# Mutations in a minibinder against an HxlR family transcriptional regulator

The target was an HxlR family transcriptional regulator from Micrococcaceae.

Target sequence: MTQSPQLSFDTSVDGCPSRSVLRHATDRWTPHIVPVLANGPLRFTQLKKSVAGISSKVLTETLRSLQRDGLVSRHVDAAQMPVRVDYELTDLGRTLILPLGALRTWAETYAGDVLASRERFDTAHDSV

Starting binder sequence: SKIEITKKMIEQLEGYEDVYYDPIIQYGGMKDDEDARAIVAHAKEILKILDSMKKILKEWLKNQ

All structures and effects described here were predicted by computation and assessed at the binding interface, with none measured experimentally.

## E14W/D18E/D22S/I24L

The predicted effect of E14W/D18E/D22S/I24L was strongly negative, and the variant could not be placed reliably on the target. All four sites lay in the binder's first helix. E14 had formed a salt bridge with target K49, and I24 had rested on target T60. D18 had paired with target R43 and hydrogen-bonded to T45 and the backbone of F44 and T45, while D22 had paired with target R74 and hydrogen-bonded to Y87. Removing two charges and lengthening a third side chain probably disrupted this polar network. The starting design remained the incumbent, the best design so far.

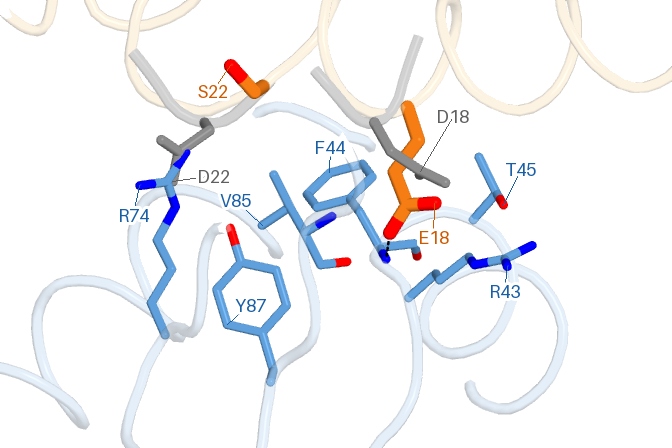
D18E and D22S near target R43, F44, T45, R74 and Y87, with old side chains gray, new ones orange and target residues blue. Dashes in these pictures mark polar contacts in a single prediction; only those that persist from model to model count as bonds in the text.

## E11R/D18E

E11R/D18E also had a large negative predicted effect, leaving the binding mode uncertain. Binder E11 had made no stable target contact, which made D18E the likelier cause. Glutamate keeps the charge but adds a methylene group, which may have pushed the carboxylate out of register with the target backbone at F44 and T45.

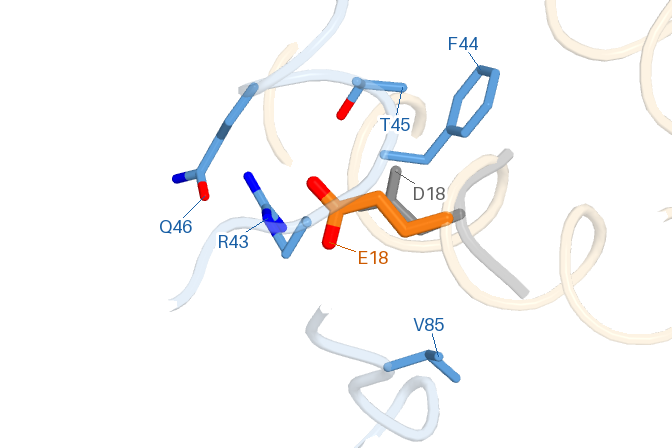
D18E overlaid on the earlier pose, near target R43, F44 and T45.

## E17I/D18Y

For E17I/D18Y, the prediction was sharply negative, with no dependable placement. Binder E17 had only grazed target T45. Tyrosine at binder position 18 could not supply the salt bridge to target R43, and its ring was probably too large for a site that suited aspartate.

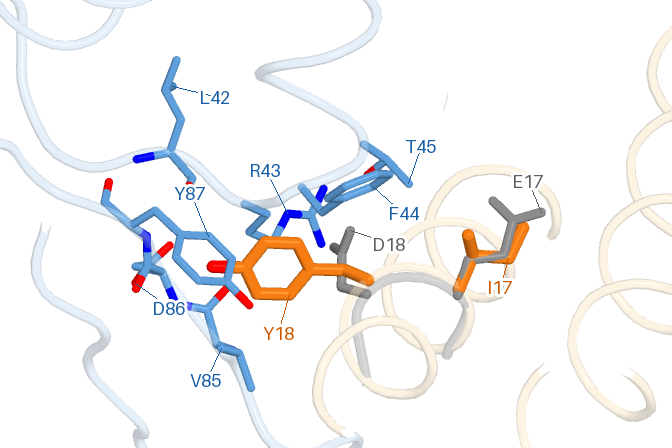
D18Y and E17I overlaid on the earlier pose, near target R43, F44 and T45.

## Y16V/I25W

Y16V/I25W produced a strongly negative predicted effect and no well-defined complex. Binder Y16 had lain against target P82, while I25 had nestled among target F44, T60, L63, R64 and Y87. Valine may have been too short to reach the proline, and tryptophan too bulky for the largely hydrophobic pocket.

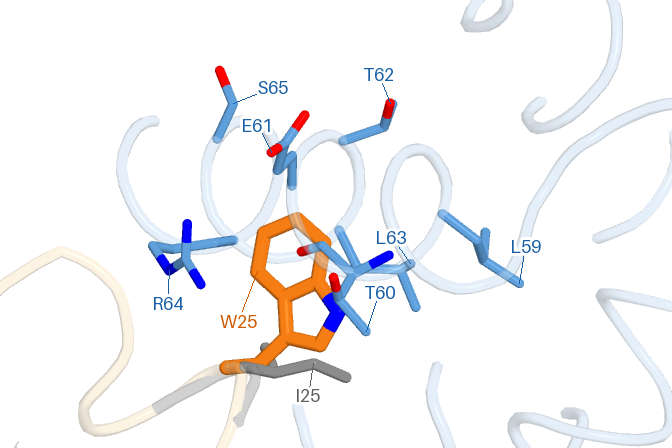
I25W overlaid on the earlier pose, near target T60, L63 and R64.

## Y16M/Y21W

With Y16M/Y21W, the predicted effect was again heavily negative and the docking unreliable. Binder Y21 had packed against target F44 and S56 and hydrogen-bonded to the serine. The larger indole may have fitted poorly there, while methionine at position 16 removed a flat ring of the kind that packs well on proline.

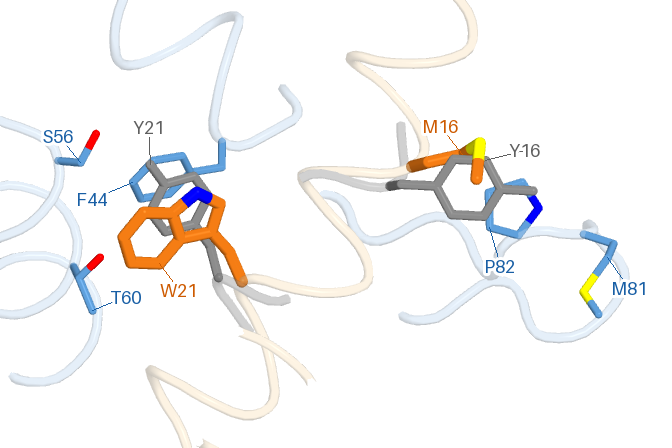
Y21W and Y16M near target F44, S56, T60 and P82.

## D18L/G29W

The step to D18L/G29W was predicted to be strongly negative and yielded no credible pose. Leucine resembles aspartate in shape, but its side chain could form neither the salt bridge nor the hydrogen bonds of binder D18. G29, in a binder loop, had brushed target R64, and tryptophan may also have crowded or strained that loop.

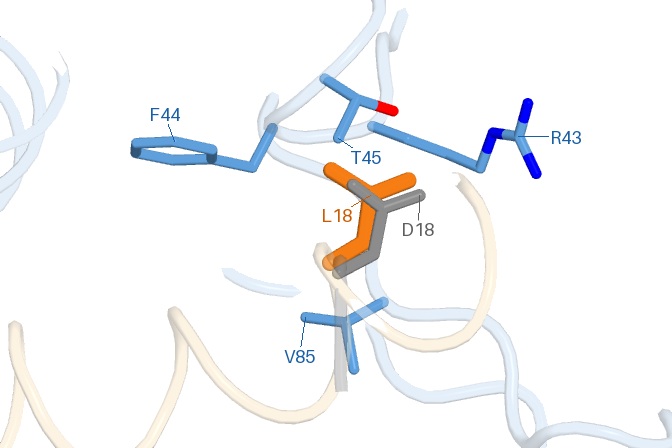
D18L overlaid on the earlier pose, near target R43, F44 and T45.

## E17S/D18E/D22M/G29E

A large negative predicted effect followed E17S/D18E/D22M/G29E, whose position on the target was unresolved. Binder E17 and G29 had been marginal to the interface. The likelier liabilities were the lengthened acid at position 18 and the methionine at 22, which offered no charge to target R74.

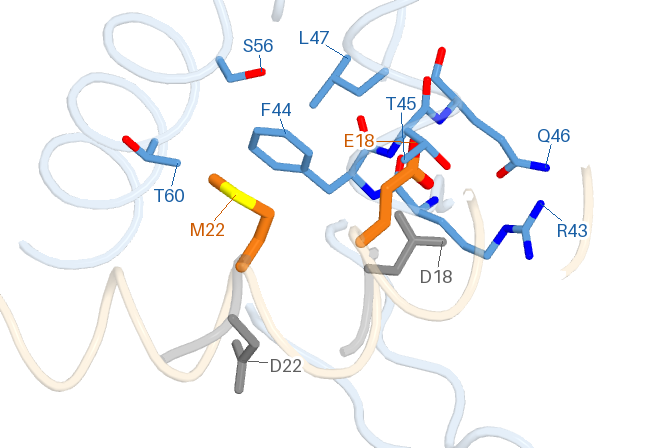
D18E and D22M overlaid on the earlier pose, with target R43, F44, T45, S56 and T60.

## Y16S/V19W

Y16S/V19W was markedly negative in its predicted effect, again without a trustworthy pose. Binder Y16 and V19 had covered P82 and V83 in a target loop. Serine offered little nonpolar surface to the proline, and tryptophan may have overfilled the space beside V83. The starting design was still the incumbent.

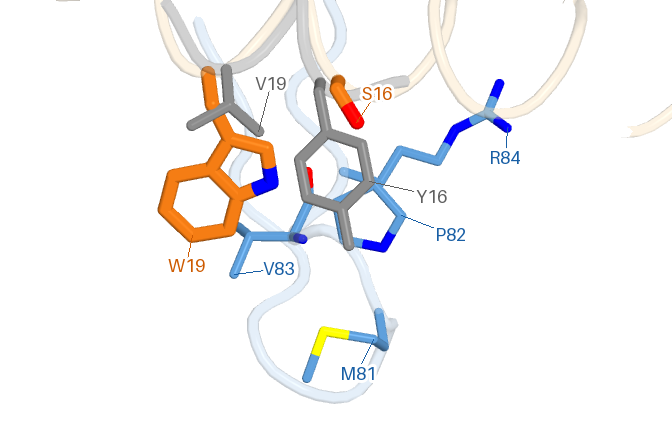
V19W and Y16S overlaid on the earlier pose, near target P82 and V83.

## Q12Y/E45K

Q12Y/E45K had a positive predicted effect and became the incumbent. Binder Q12 had lacked a stable target contact, whereas Y12 packed against target P82, and binder Y21 gained a contact with target T60. Position 45, in the binder's second helix, stayed off the interface. A second aromatic ring on the proline was a plausible source of the gain, although the mutations were not tested separately.

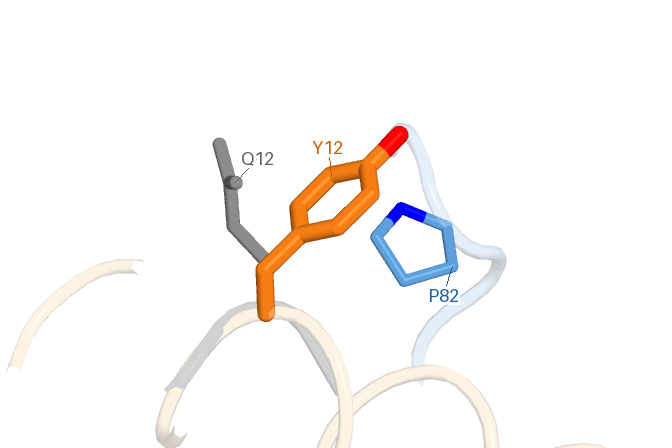
Q12Y beside target P82.

## G15Q/V19T/Y21I/D22E

The predicted effect of G15Q/V19T/Y21I/D22E was steeply negative, and no reliable complex emerged. Binder G15 had lightly contacted target R43, P82 and V83, where glutamine may have lacked room. Threonine put a hydroxyl into the nonpolar contact with target V83, isoleucine removed the ring beside target F44, and glutamate lengthened the acid facing target R74. Any of these could have contributed.

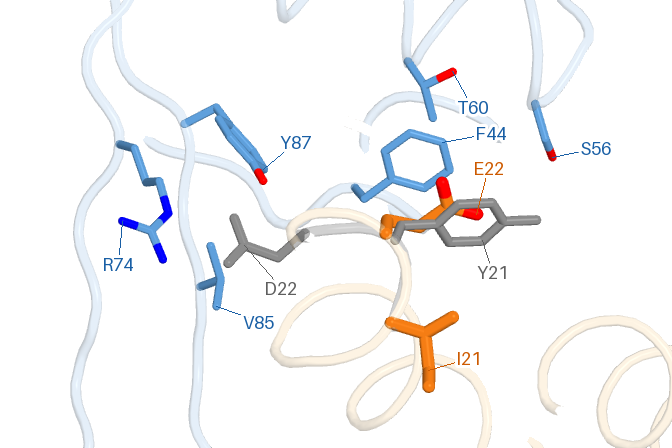
Y21I and D22E overlaid on the earlier pose, near target F44, S56, R74 and Y87.

## I5E/Y21F/P23I/D51E

For I5E/Y21F/P23I/D51E the predicted effect was positive, and all four mutations were carried forward. Binder F21 still packed against target F44 and S56, but lost the hydrogen bond to S56 and the contact with T60, suggesting that the ring mattered more than the hydroxyl. The other three sites made no stable target contact before or after, so the contacts did not explain the gain. Replacing P23 restored a backbone NH and may have steadied the binder's first helix.

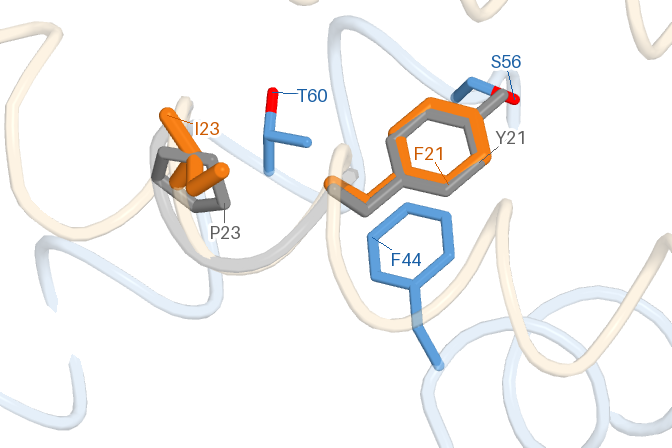
Y21F and P23I, with target F44, S56 and T60.

## I46R/K58Y

I46R/K58Y gave a positive predicted effect and replaced the incumbent. Both sites lay in the binder's second helix and had been clear of the target. R46 remained so, while Y58 just reached target K49. Removing a positive charge near that lysine may have helped, but so faint a contact explained little.

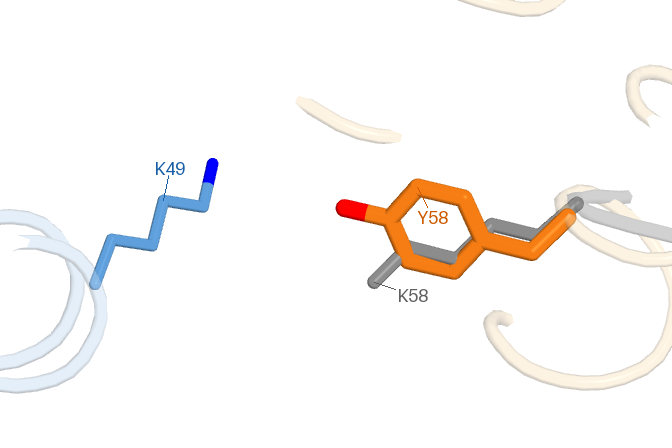
K58Y near target K49.

## F21H/D22K

The prediction for F21H/D22K was strongly negative, with the binding mode left undefined. Lysine put a positive charge where binder D22 had paired with target R74, probably turning attraction into repulsion. Histidine also offered target F44 a smaller, more polar ring than phenylalanine had.

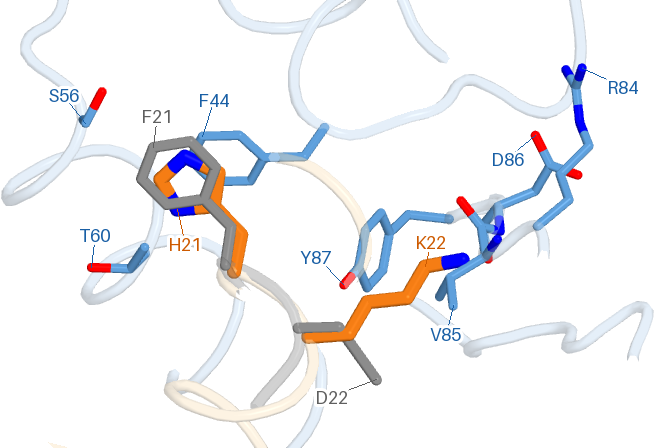
D22K and F21H overlaid on the earlier pose, near target F44, S56, V85 and Y87.

## E11Q/V19I

E11Q/V19I had a negative predicted effect, and the incumbent was retained. Binder E11 by then grazed target R43, as did Q11, though without the complementary charge. I19 kept the contact that V19 had made with target V83 and added one with P82. The extra packing thus brought no net benefit, perhaps because the larger residue crowded the loop or because the lost charge outweighed it.

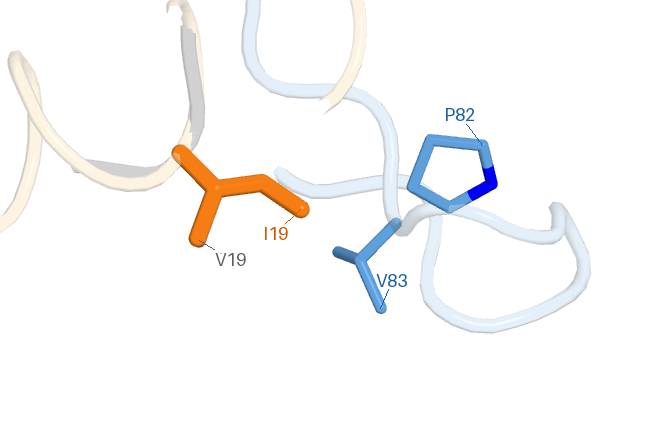
V19I beside target P82 and V83.

## D18I/V19I/I25R/G28A

D18I/V19I/I25R/G28A carried a large negative predicted effect and could not be docked with confidence. Isoleucine removed the polar bonds from binder D18 to target R43 and T45. Arginine at binder position 25 brought a charge to the hydrophobic pocket, next to the like-charged target R64. These seemed likelier causes than the small enlargements at V19 and at G28, which had only skimmed R64.

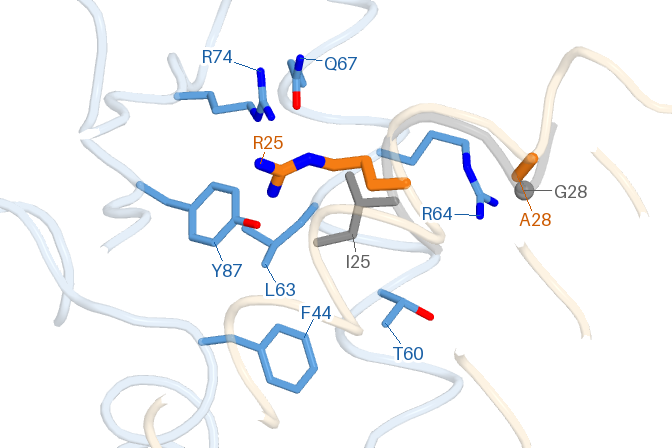
I25R and G28A overlaid on the earlier pose, near target F44, L63, R64 and Y87.

## I24V/D35K

With I24V/D35K, the predicted effect was positive, and both mutations were kept. Binder V24 packed against target T60, as I24 had. Its backbone also hydrogen-bonded to target R64, a bond present in the starting design but absent from the incumbent. The smaller side chain may have let the helix settle closer. Binder position 35 stayed away from the target, and its share of the gain was unknown.

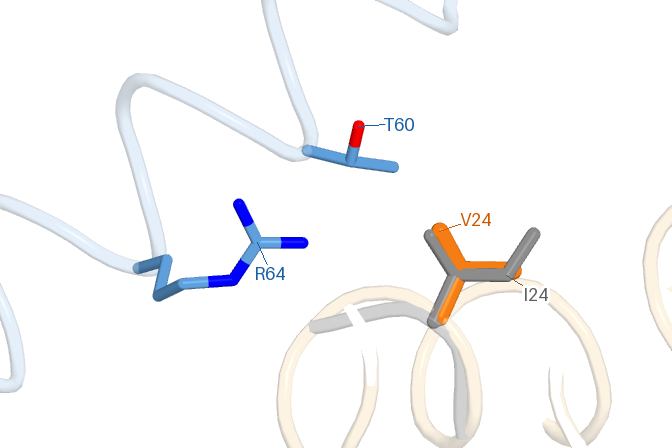
I24V beside target T60 and R64.

## Final design and target preferences

The best design came from that step and combined I5E/Q12Y/Y21F/P23I/I24V/D35K/E45K/I46R/D51E/K58Y. Its predicted interface was confident, and it ranked far above the starting design.

Final binder sequence: SKIEETKKMIEYLEGYEDVYFDIVIQYGGMKDDEKARAIVAHAKKRLKILESMKKILYEWLKNQ

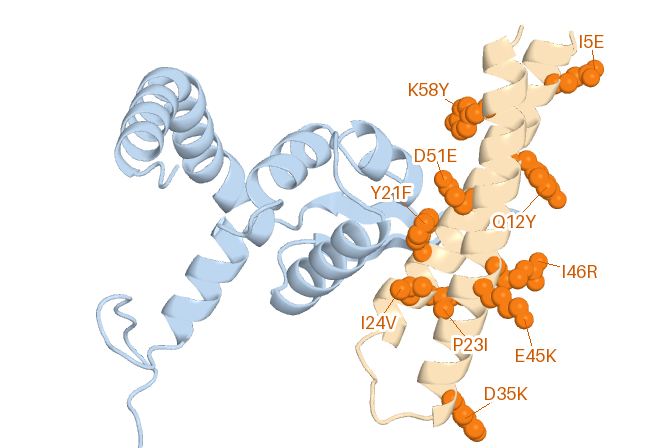
The final complex, with the target pale blue, the binder pale orange and side chains that differ from the start as orange spheres.

The predictions favored an interface carried by the binder's first helix, with short acids at two sites: D18 against target R43 and T45, and D22 against target R74 and Y87. Every variant that replaced either aspartate, even with glutamate, lost a reliable pose, although each also carried other mutations. Binder E14 added a salt bridge to target K49, and Q26 a hydrogen bond to target Q67.

For packing, the predictions favored isoleucine at binder position 25, in the pocket lined by target F44, L63 and Y87, and phenylalanine or tyrosine at 21, against target F44 and S56. Valine suited positions 19 and 24, facing target V83 and T60 respectively. Tyrosine at 16 covered target P82. Tyrosine at 12 accompanied a gain, but its contact with P82 was not among those of the final interface.

The changes to avoid, by these predictions, were loss or lengthening of the two aspartates, loss of the ring at 16, tryptophan at 19, 21 or 25, and positive charge at 22 or 25. Because mutations were always made in groups, these preferences remained inferences from combined effects.